Biochemist: How can a binder cover a surface that mixes greasy side chains, arginines and an exposed strand edge? The target is a KOW domain-containing protein from Alphaproteobacteria.

Its sequence: MLCCDAGGKLLPPPILKPGDAVKISGDPFAEFVATVENISPDRRVWVLLDLMGRSTRVALRPEALQVVEKWL

The starting 84-residue minibinder: MKKFILKLVKKIVKSFKKEGFFSEMIMEFFDYEKGEYMTLEFEYDKNTDIMTITLETPNGRATITSKEIDKLLARFEKALNKLQ

Here is the predicted structure of the unmutated complex.
Amino acid sequence: MLCCDAGGKLLPPPILKPGDAVKISGDPFAEFVATVENISPDRRVWVLLDLMGRSTRVALRPEALQVVEKWL
Amino acid sequence: MKKFILKLVKKIVKSFKKEGFFSEMIMEFFDYEKGEYMTLEFEYDKNTDIMTITLETPNGRATITSKEIDKLLARFEKALNKLQ
């Protein structure tokens, strides 16, 4: 079966996937770049942040994240 | 661990009131001394200006709701002391 079935969904803007570099839109993390760990079925995106030398898993709504424009 | 959590929570709560970027945030912390996870869930309703923090540890779960930052933070610290 194709991922582009007759469900009629327009492909959205860039889709988040594991490994993507994303920027967080709001304080206190507004200048942070994080790595997407996974996307859960409940529309939560889990990212890994380095907070004061501690790796912390944070779940945010997709609208709080922006994919870094570079493909590097 | 307790001081780091309190400092972080203060920053997050203050930031939610600036702009509506976040309606929900969940954070998982691993306590290396105990080998246990602690979960913080933040919810903010910008229409009512009410914030809710849910703290969950293996020892229990506490939900704190308030419009006032100082009251919210004081109650959170009390819950953290109790459940950590």

Structural biologist: The binder pairs its first strand with that edge, while its first helix and the following loop lie against the neighbouring surface. All structures and binding effects here are computed rather than measured. Each variant is compared with the reference, the best design so far.

Biochemist: Weaker or stronger: the binder with Phe21 to Lys?

Structural biologist: Neither, by prediction. The ring of this loop residue rests on target Ser25 and Gly26, whereas lysine only grazes them, so that packing seems dispensable. The starting design remains the reference.

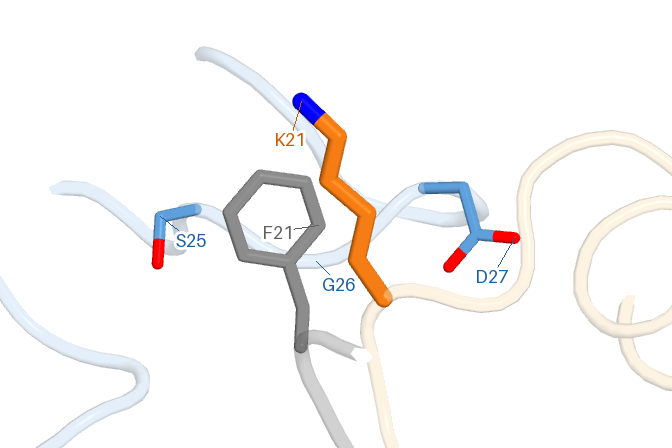
Phe21 to Lys near target Ser25, Gly26 and Asp27, with the old side chain gray, the new orange and target residues blue. In every panel, a dashed line is a polar contact in that particular model; a bond that most other predictions lack is treated as absent in the text.

Biochemist: Should I expect Ser23 to Asn to boost binding?

Structural biologist: No, expect no change. Neither residue keeps steady contact with the target from this loop position.

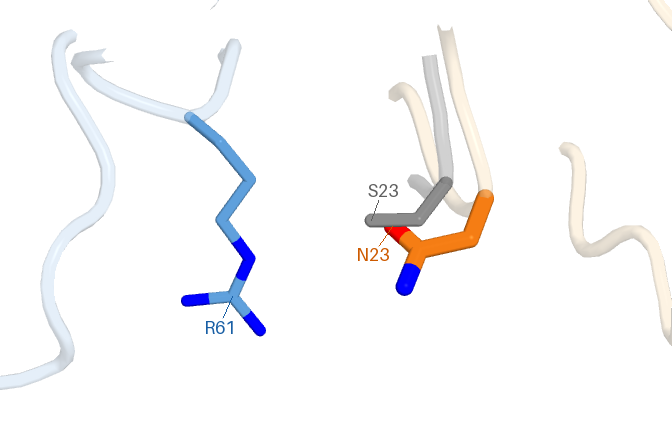
Ser23 to Asn, with target Arg61.

Biochemist: Characterise the effect of Glu28 to Ile.

Structural biologist: Neutral: predicted binding is unaltered. Both strand residues lie against target Trp46 and hydrogen-bond to target Arg57, backbone to backbone, which needs no particular side chain.

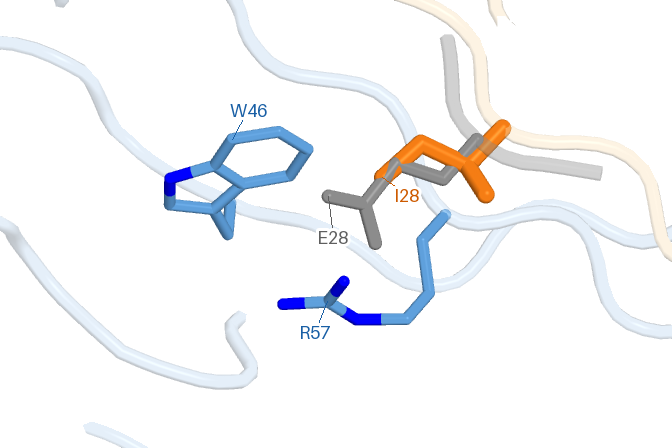
Glu28 to Ile, with target Trp46 and Arg57.

Biochemist: Does Phe22 to Tyr improve on the reference?

Structural biologist: Yes, predicted binding improves, and this becomes the reference. The loop's ring still meets target Ile24, Leu60 and Ala64, and tyrosine adds hydrogen bonds to the target backbone at Gly26 and Asp27. Its hydroxyl probably satisfies polar groups beside a greasy patch.

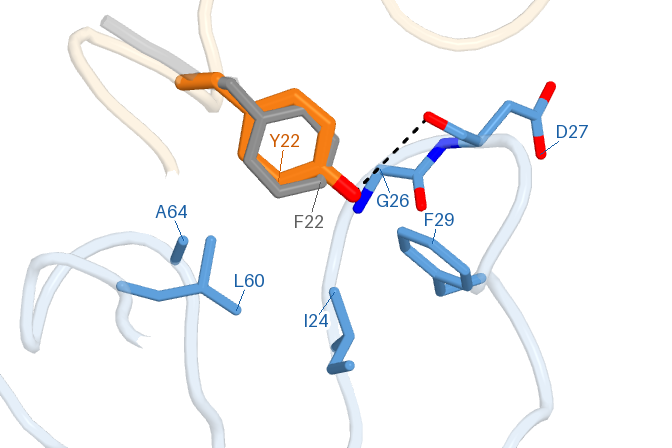
Phe22 to Tyr, with target Ile24, Gly26, Asp27, Leu60 and Ala64.

Biochemist: With Tyr22 in place, is Phe21 to Lys weaker or stronger?

Structural biologist: Neither, as modelled. Lysine now lies against target Ser25 and Gly26 as phenylalanine does, but is not carried forward.

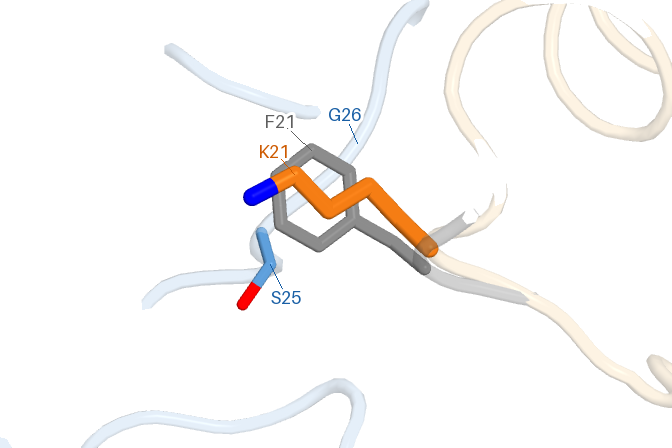
Phe21 to Lys, with target Ser25 and Gly26.

Biochemist: Should I expect a boost from Ile26 to Tyr?

Structural biologist: No, expect a decline. Both strand residues touch target Arg44, Trp46 and Ala59 and pair with the last one's backbone. Tyrosine even adds a hydrogen bond to that arginine, so the contacts don't explain the loss.

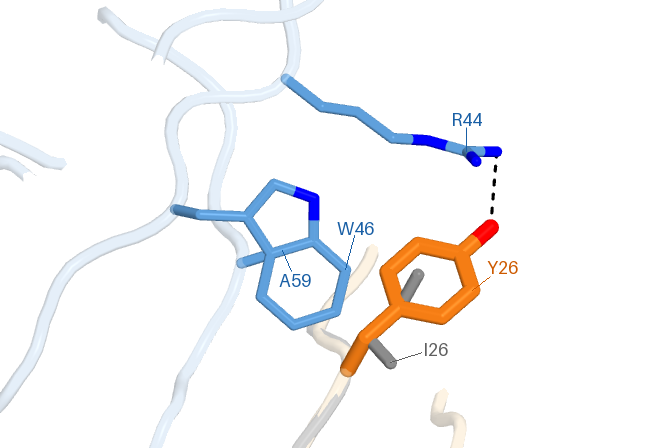
Ile26 to Tyr, with target Arg44, Trp46 and Ala59.

Biochemist: Characterise Phe4 to Trp, Leu8 to Val, Ile26 to Glu and Met27 to Val together.

Structural biologist: Very unfavourable: predicted binding suffers greatly. In the binder's helix, Trp4 gains a hydrogen bond to target Met52's backbone, but Val8 loses target Phe29, as does Val27 in the strand. Binder Glu26 forms a salt bridge with target Arg44 while binder Glu24 loses its own. Uncovering the target's ring may be costly, though no mutation is isolated.

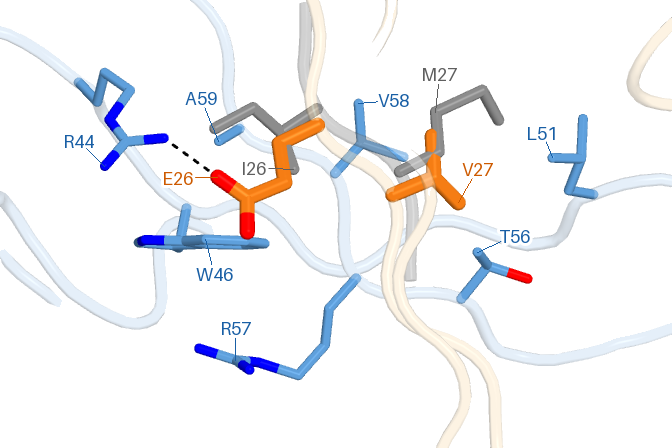
Ile26 to Glu and Met27 to Val, with target Arg44, Trp46, Val58 and Ala59.

Biochemist: Does Tyr22 to Asn improve on the reference?

Structural biologist: No, predicted binding declines sharply. Asparagine keeps neither tyrosine's packing nor its hydrogen bonds to the target. It is polar, but presumably too short to reach.

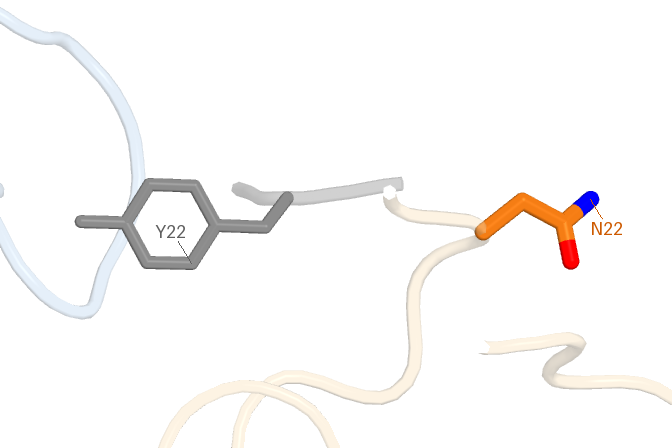
Tyr22 to Asn, with the old binder laid onto the new pose and no target residue close enough to draw.

Biochemist: Weaker or stronger: Lys11 to Asn, Ile12 to Phe, Met25 to Ile and Glu41 to Asn?

Structural biologist: Weaker, by prediction. In the binder's helix, position 11 loses target Pro28 and position 12 loses target Phe29, while strand position 25 loses target Val58. Position 41, in the second strand, only brushes target Arg44 either way. Thinner hydrophobic packing is a plausible collective cause.

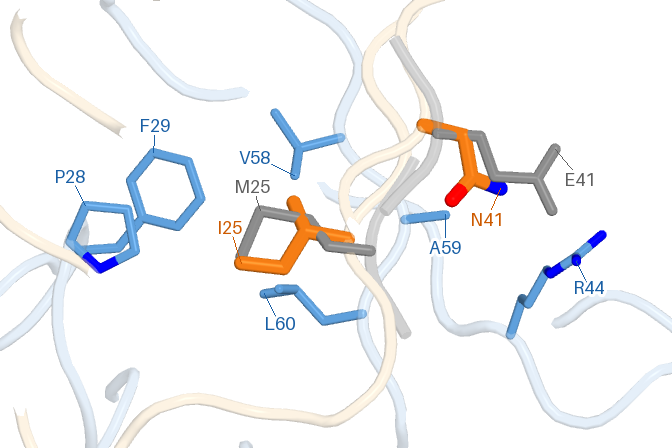
Met25 to Ile and Glu41 to Asn, with target Phe29, Arg44, Val58 and Leu60.

Biochemist: Should Phe21 to His boost binding?

Structural biologist: No, expect no change. Histidine covers target Ser25 and Gly26 much as phenylalanine does, suggesting that a more polar ring is tolerated.

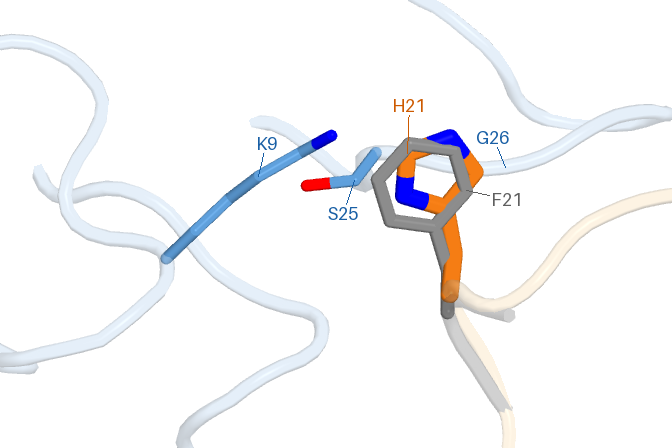
Phe21 to His, with target Lys9, Ser25 and Gly26.

Biochemist: What is the effect of the binder's own Phe29 to Leu?

Structural biologist: Neutral, as computed. This strand residue trades packing against target Thr56 for glancing contact with target Leu51 and Thr56, so the ring appears to contribute little.

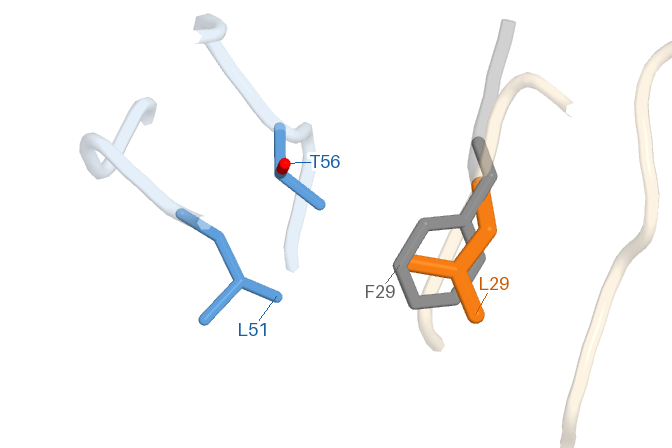
Binder Phe29 to Leu, with target Leu51 and Thr56.

Biochemist: Does the Ile12 to Ala variant bind better than the reference?

Structural biologist: No, predicted binding declines. Isoleucine reaches from the helix to target Pro28 and Phe29, but alanine reaches only the proline, probably fitting this hydrophobic spot less snugly.

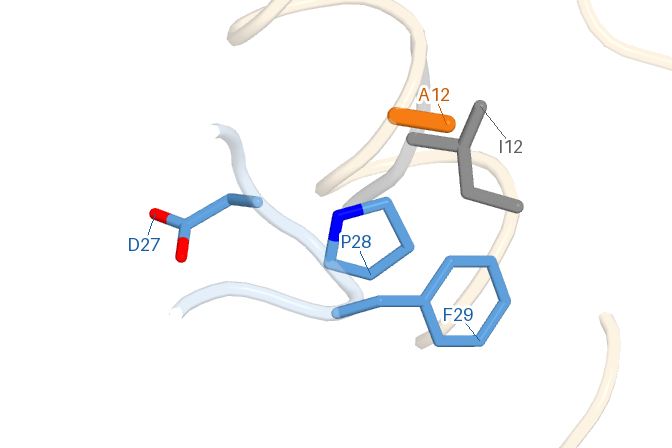
Ile12 to Ala, with target Asp27, Pro28 and Phe29.

Biochemist: Weaker or stronger: Phe21 to Gln, Glu43 to Phe, Tyr44 to Arg and Glu68 to Asp?

Structural biologist: Far weaker, by prediction. Binder Gln21 loses target Ser25 and Gly26, and binder Glu24 loses its salt bridge to target Arg44. The other mutated positions, in the second strand and a later loop, have no steady target contact before or after. They might disturb the binder's fold, but the cause is unresolved.

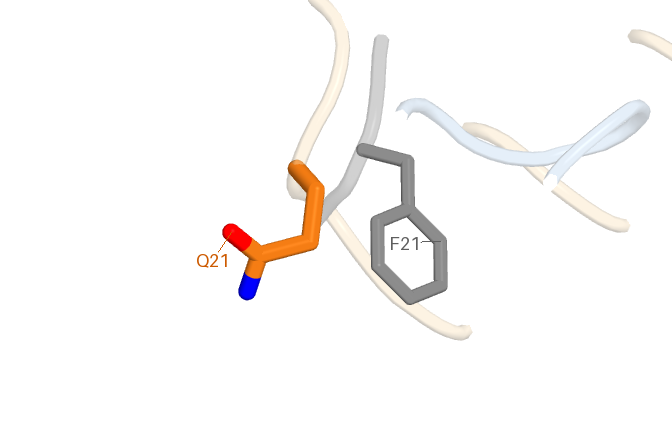
Phe21 to Gln, with the old binder laid onto the new pose and no target residue close enough to draw.

Biochemist: Should I expect a boost from Glu19 to Asp, Tyr22 to Ile, Ser23 to Phe and Met27 to Ile?

Structural biologist: No, expect a decline. Binder helix position 19 and loop position 22 both lose hydrogen bonds to target Asp27's backbone. Binder Ile27 loses target Phe29, and binder Phe23 finds no steady partner. Any of these could contribute.

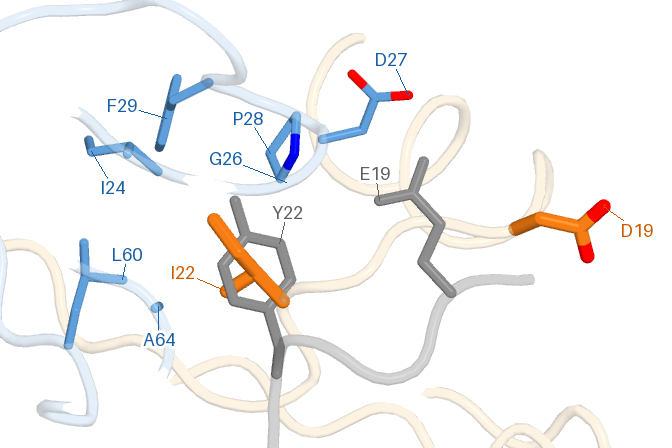
Tyr22 to Ile and Glu19 to Asp, with target Gly26, Asp27 and Leu60.

Biochemist: Characterise the effect of Ile12 to Tyr.

Structural biologist: Very unfavourable: modelled binding suffers badly. Tyrosine still touches target Pro28 and Phe29, but binder Leu8, Lys11 and Ser15 lose contacts they had with that target loop. The bulky ring may displace the helix; since alanine also does worse, fit seems to matter more than size alone.

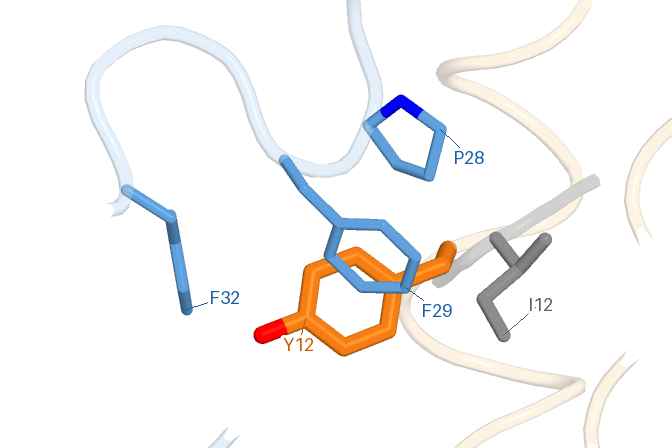
Ile12 to Tyr, with target Pro28, Phe29 and Phe32, and the old binder laid onto the new pose.

Biochemist: Does Glu41 to Tyr improve on the reference?

Structural biologist: No, predicted binding is on a par. Either side chain merely skims target Arg44, so the charge here apparently matters little.

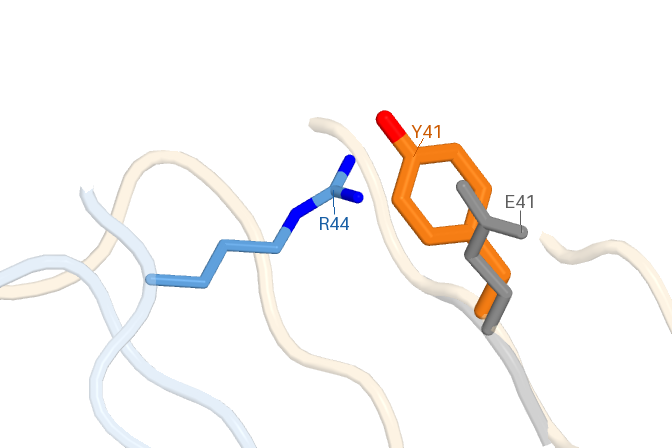
Glu41 to Tyr, with target Arg44.

Biochemist: Weaker or stronger: Lys3 to Asn, Phe16 to Met, Phe21 to Lys and Pro58 to Gln?

Structural biologist: Stronger, by prediction, and all four join Tyr22 in the reference. Binder Lys21 keeps contact with target Ser25 and Gly26, and is neutral alone. Helix positions 3 and 16 and loop position 58 have no steady target contact before or after. Binder Tyr22 gains target Ser25 but loses target Ile24, Ala64 and the Gly26 hydrogen bond. These contacts don't explain the gain.

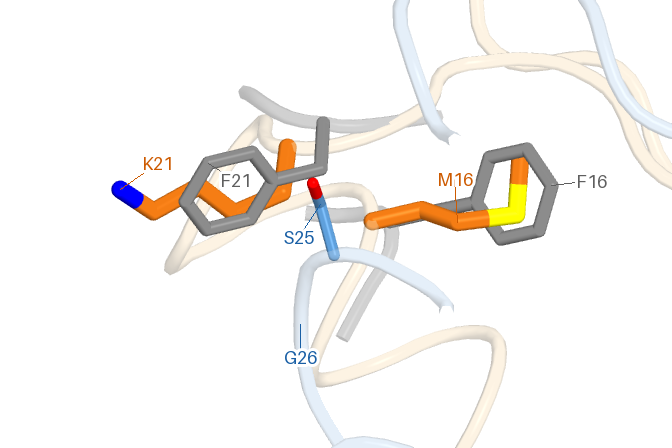
Phe21 to Lys and Phe16 to Met, with target Ser25 and Gly26.

Biochemist: Should Lys21 to Pro, Thr39 to Ile, Ile64 to Met and Glu68 to Asp boost binding?

Structural biologist: No, expect a steep decline. Binder Pro21 still meets target Ser25 and Gly26, while binder Tyr22 trades target Gly26 for Ala64. Strand positions 39 and 64 and loop position 68 remain without steady target contact. Proline might strain the loop, or the other mutations might unsettle the fold.

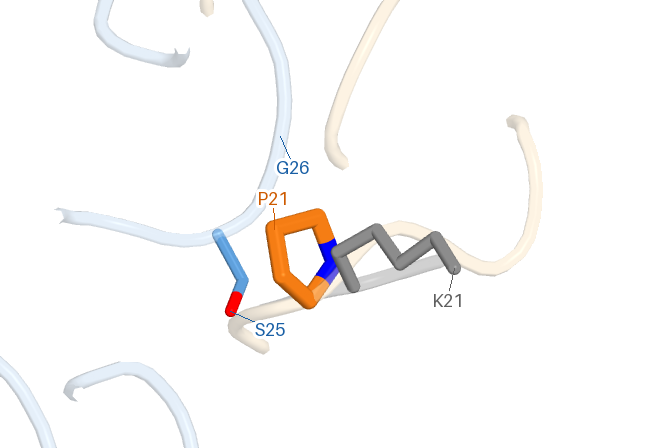
Lys21 to Pro, with target Ser25 and Gly26.

Biochemist: Which design comes out best overall?

Structural biologist: The one carrying Lys3 to Asn, Phe16 to Met, Phe21 to Lys, Phe22 to Tyr and Pro58 to Gln. It is predicted to bind far better than the start, with a confidently modelled interface.

Its sequence: MKNFILKLVKKIVKSMKKEGKYSEMIMEFFDYEKGEYMTLEFEYDKNTDIMTITLETQNGRATITSKEIDKLLARFEKALNKLQ

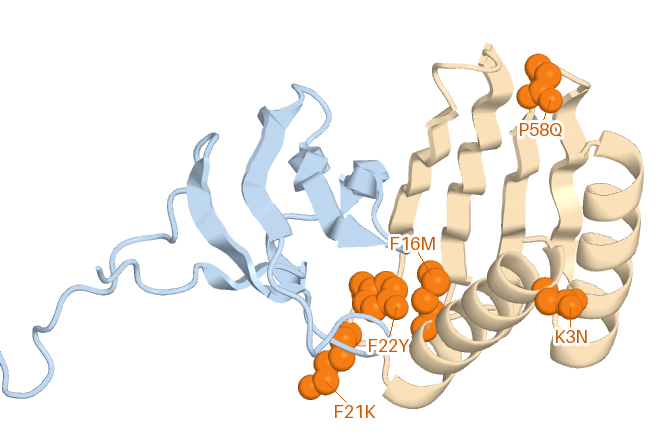
The final complex, with the target pale blue, the binder pale orange and side chains that differ from the start as orange spheres.

Biochemist: So what does this target want from a binder?

Structural biologist: The predictions favour tyrosine at binder position 22, with its ring against target Leu60 and a hydrogen bond to target Asp27's backbone. They also favour a medium-sized hydrophobic residue, isoleucine, at position 12 against target Pro28 and Phe29. Binder Leu8, Met25 and Met27 help surround that phenylalanine, though their support comes only from combined mutations.

Along the strand, the best model pairs binder positions 26 and 28 with the backbone of target Ala59 and Arg57, while binder Glu24 forms salt bridges with target Arg44 and Arg61. Binder positions 21, 23, 28, 29 and 41 tolerate the single mutations tried. The predictions argue against alanine or tyrosine at 12, asparagine at 22, and tyrosine at 26, even with its extra hydrogen bond.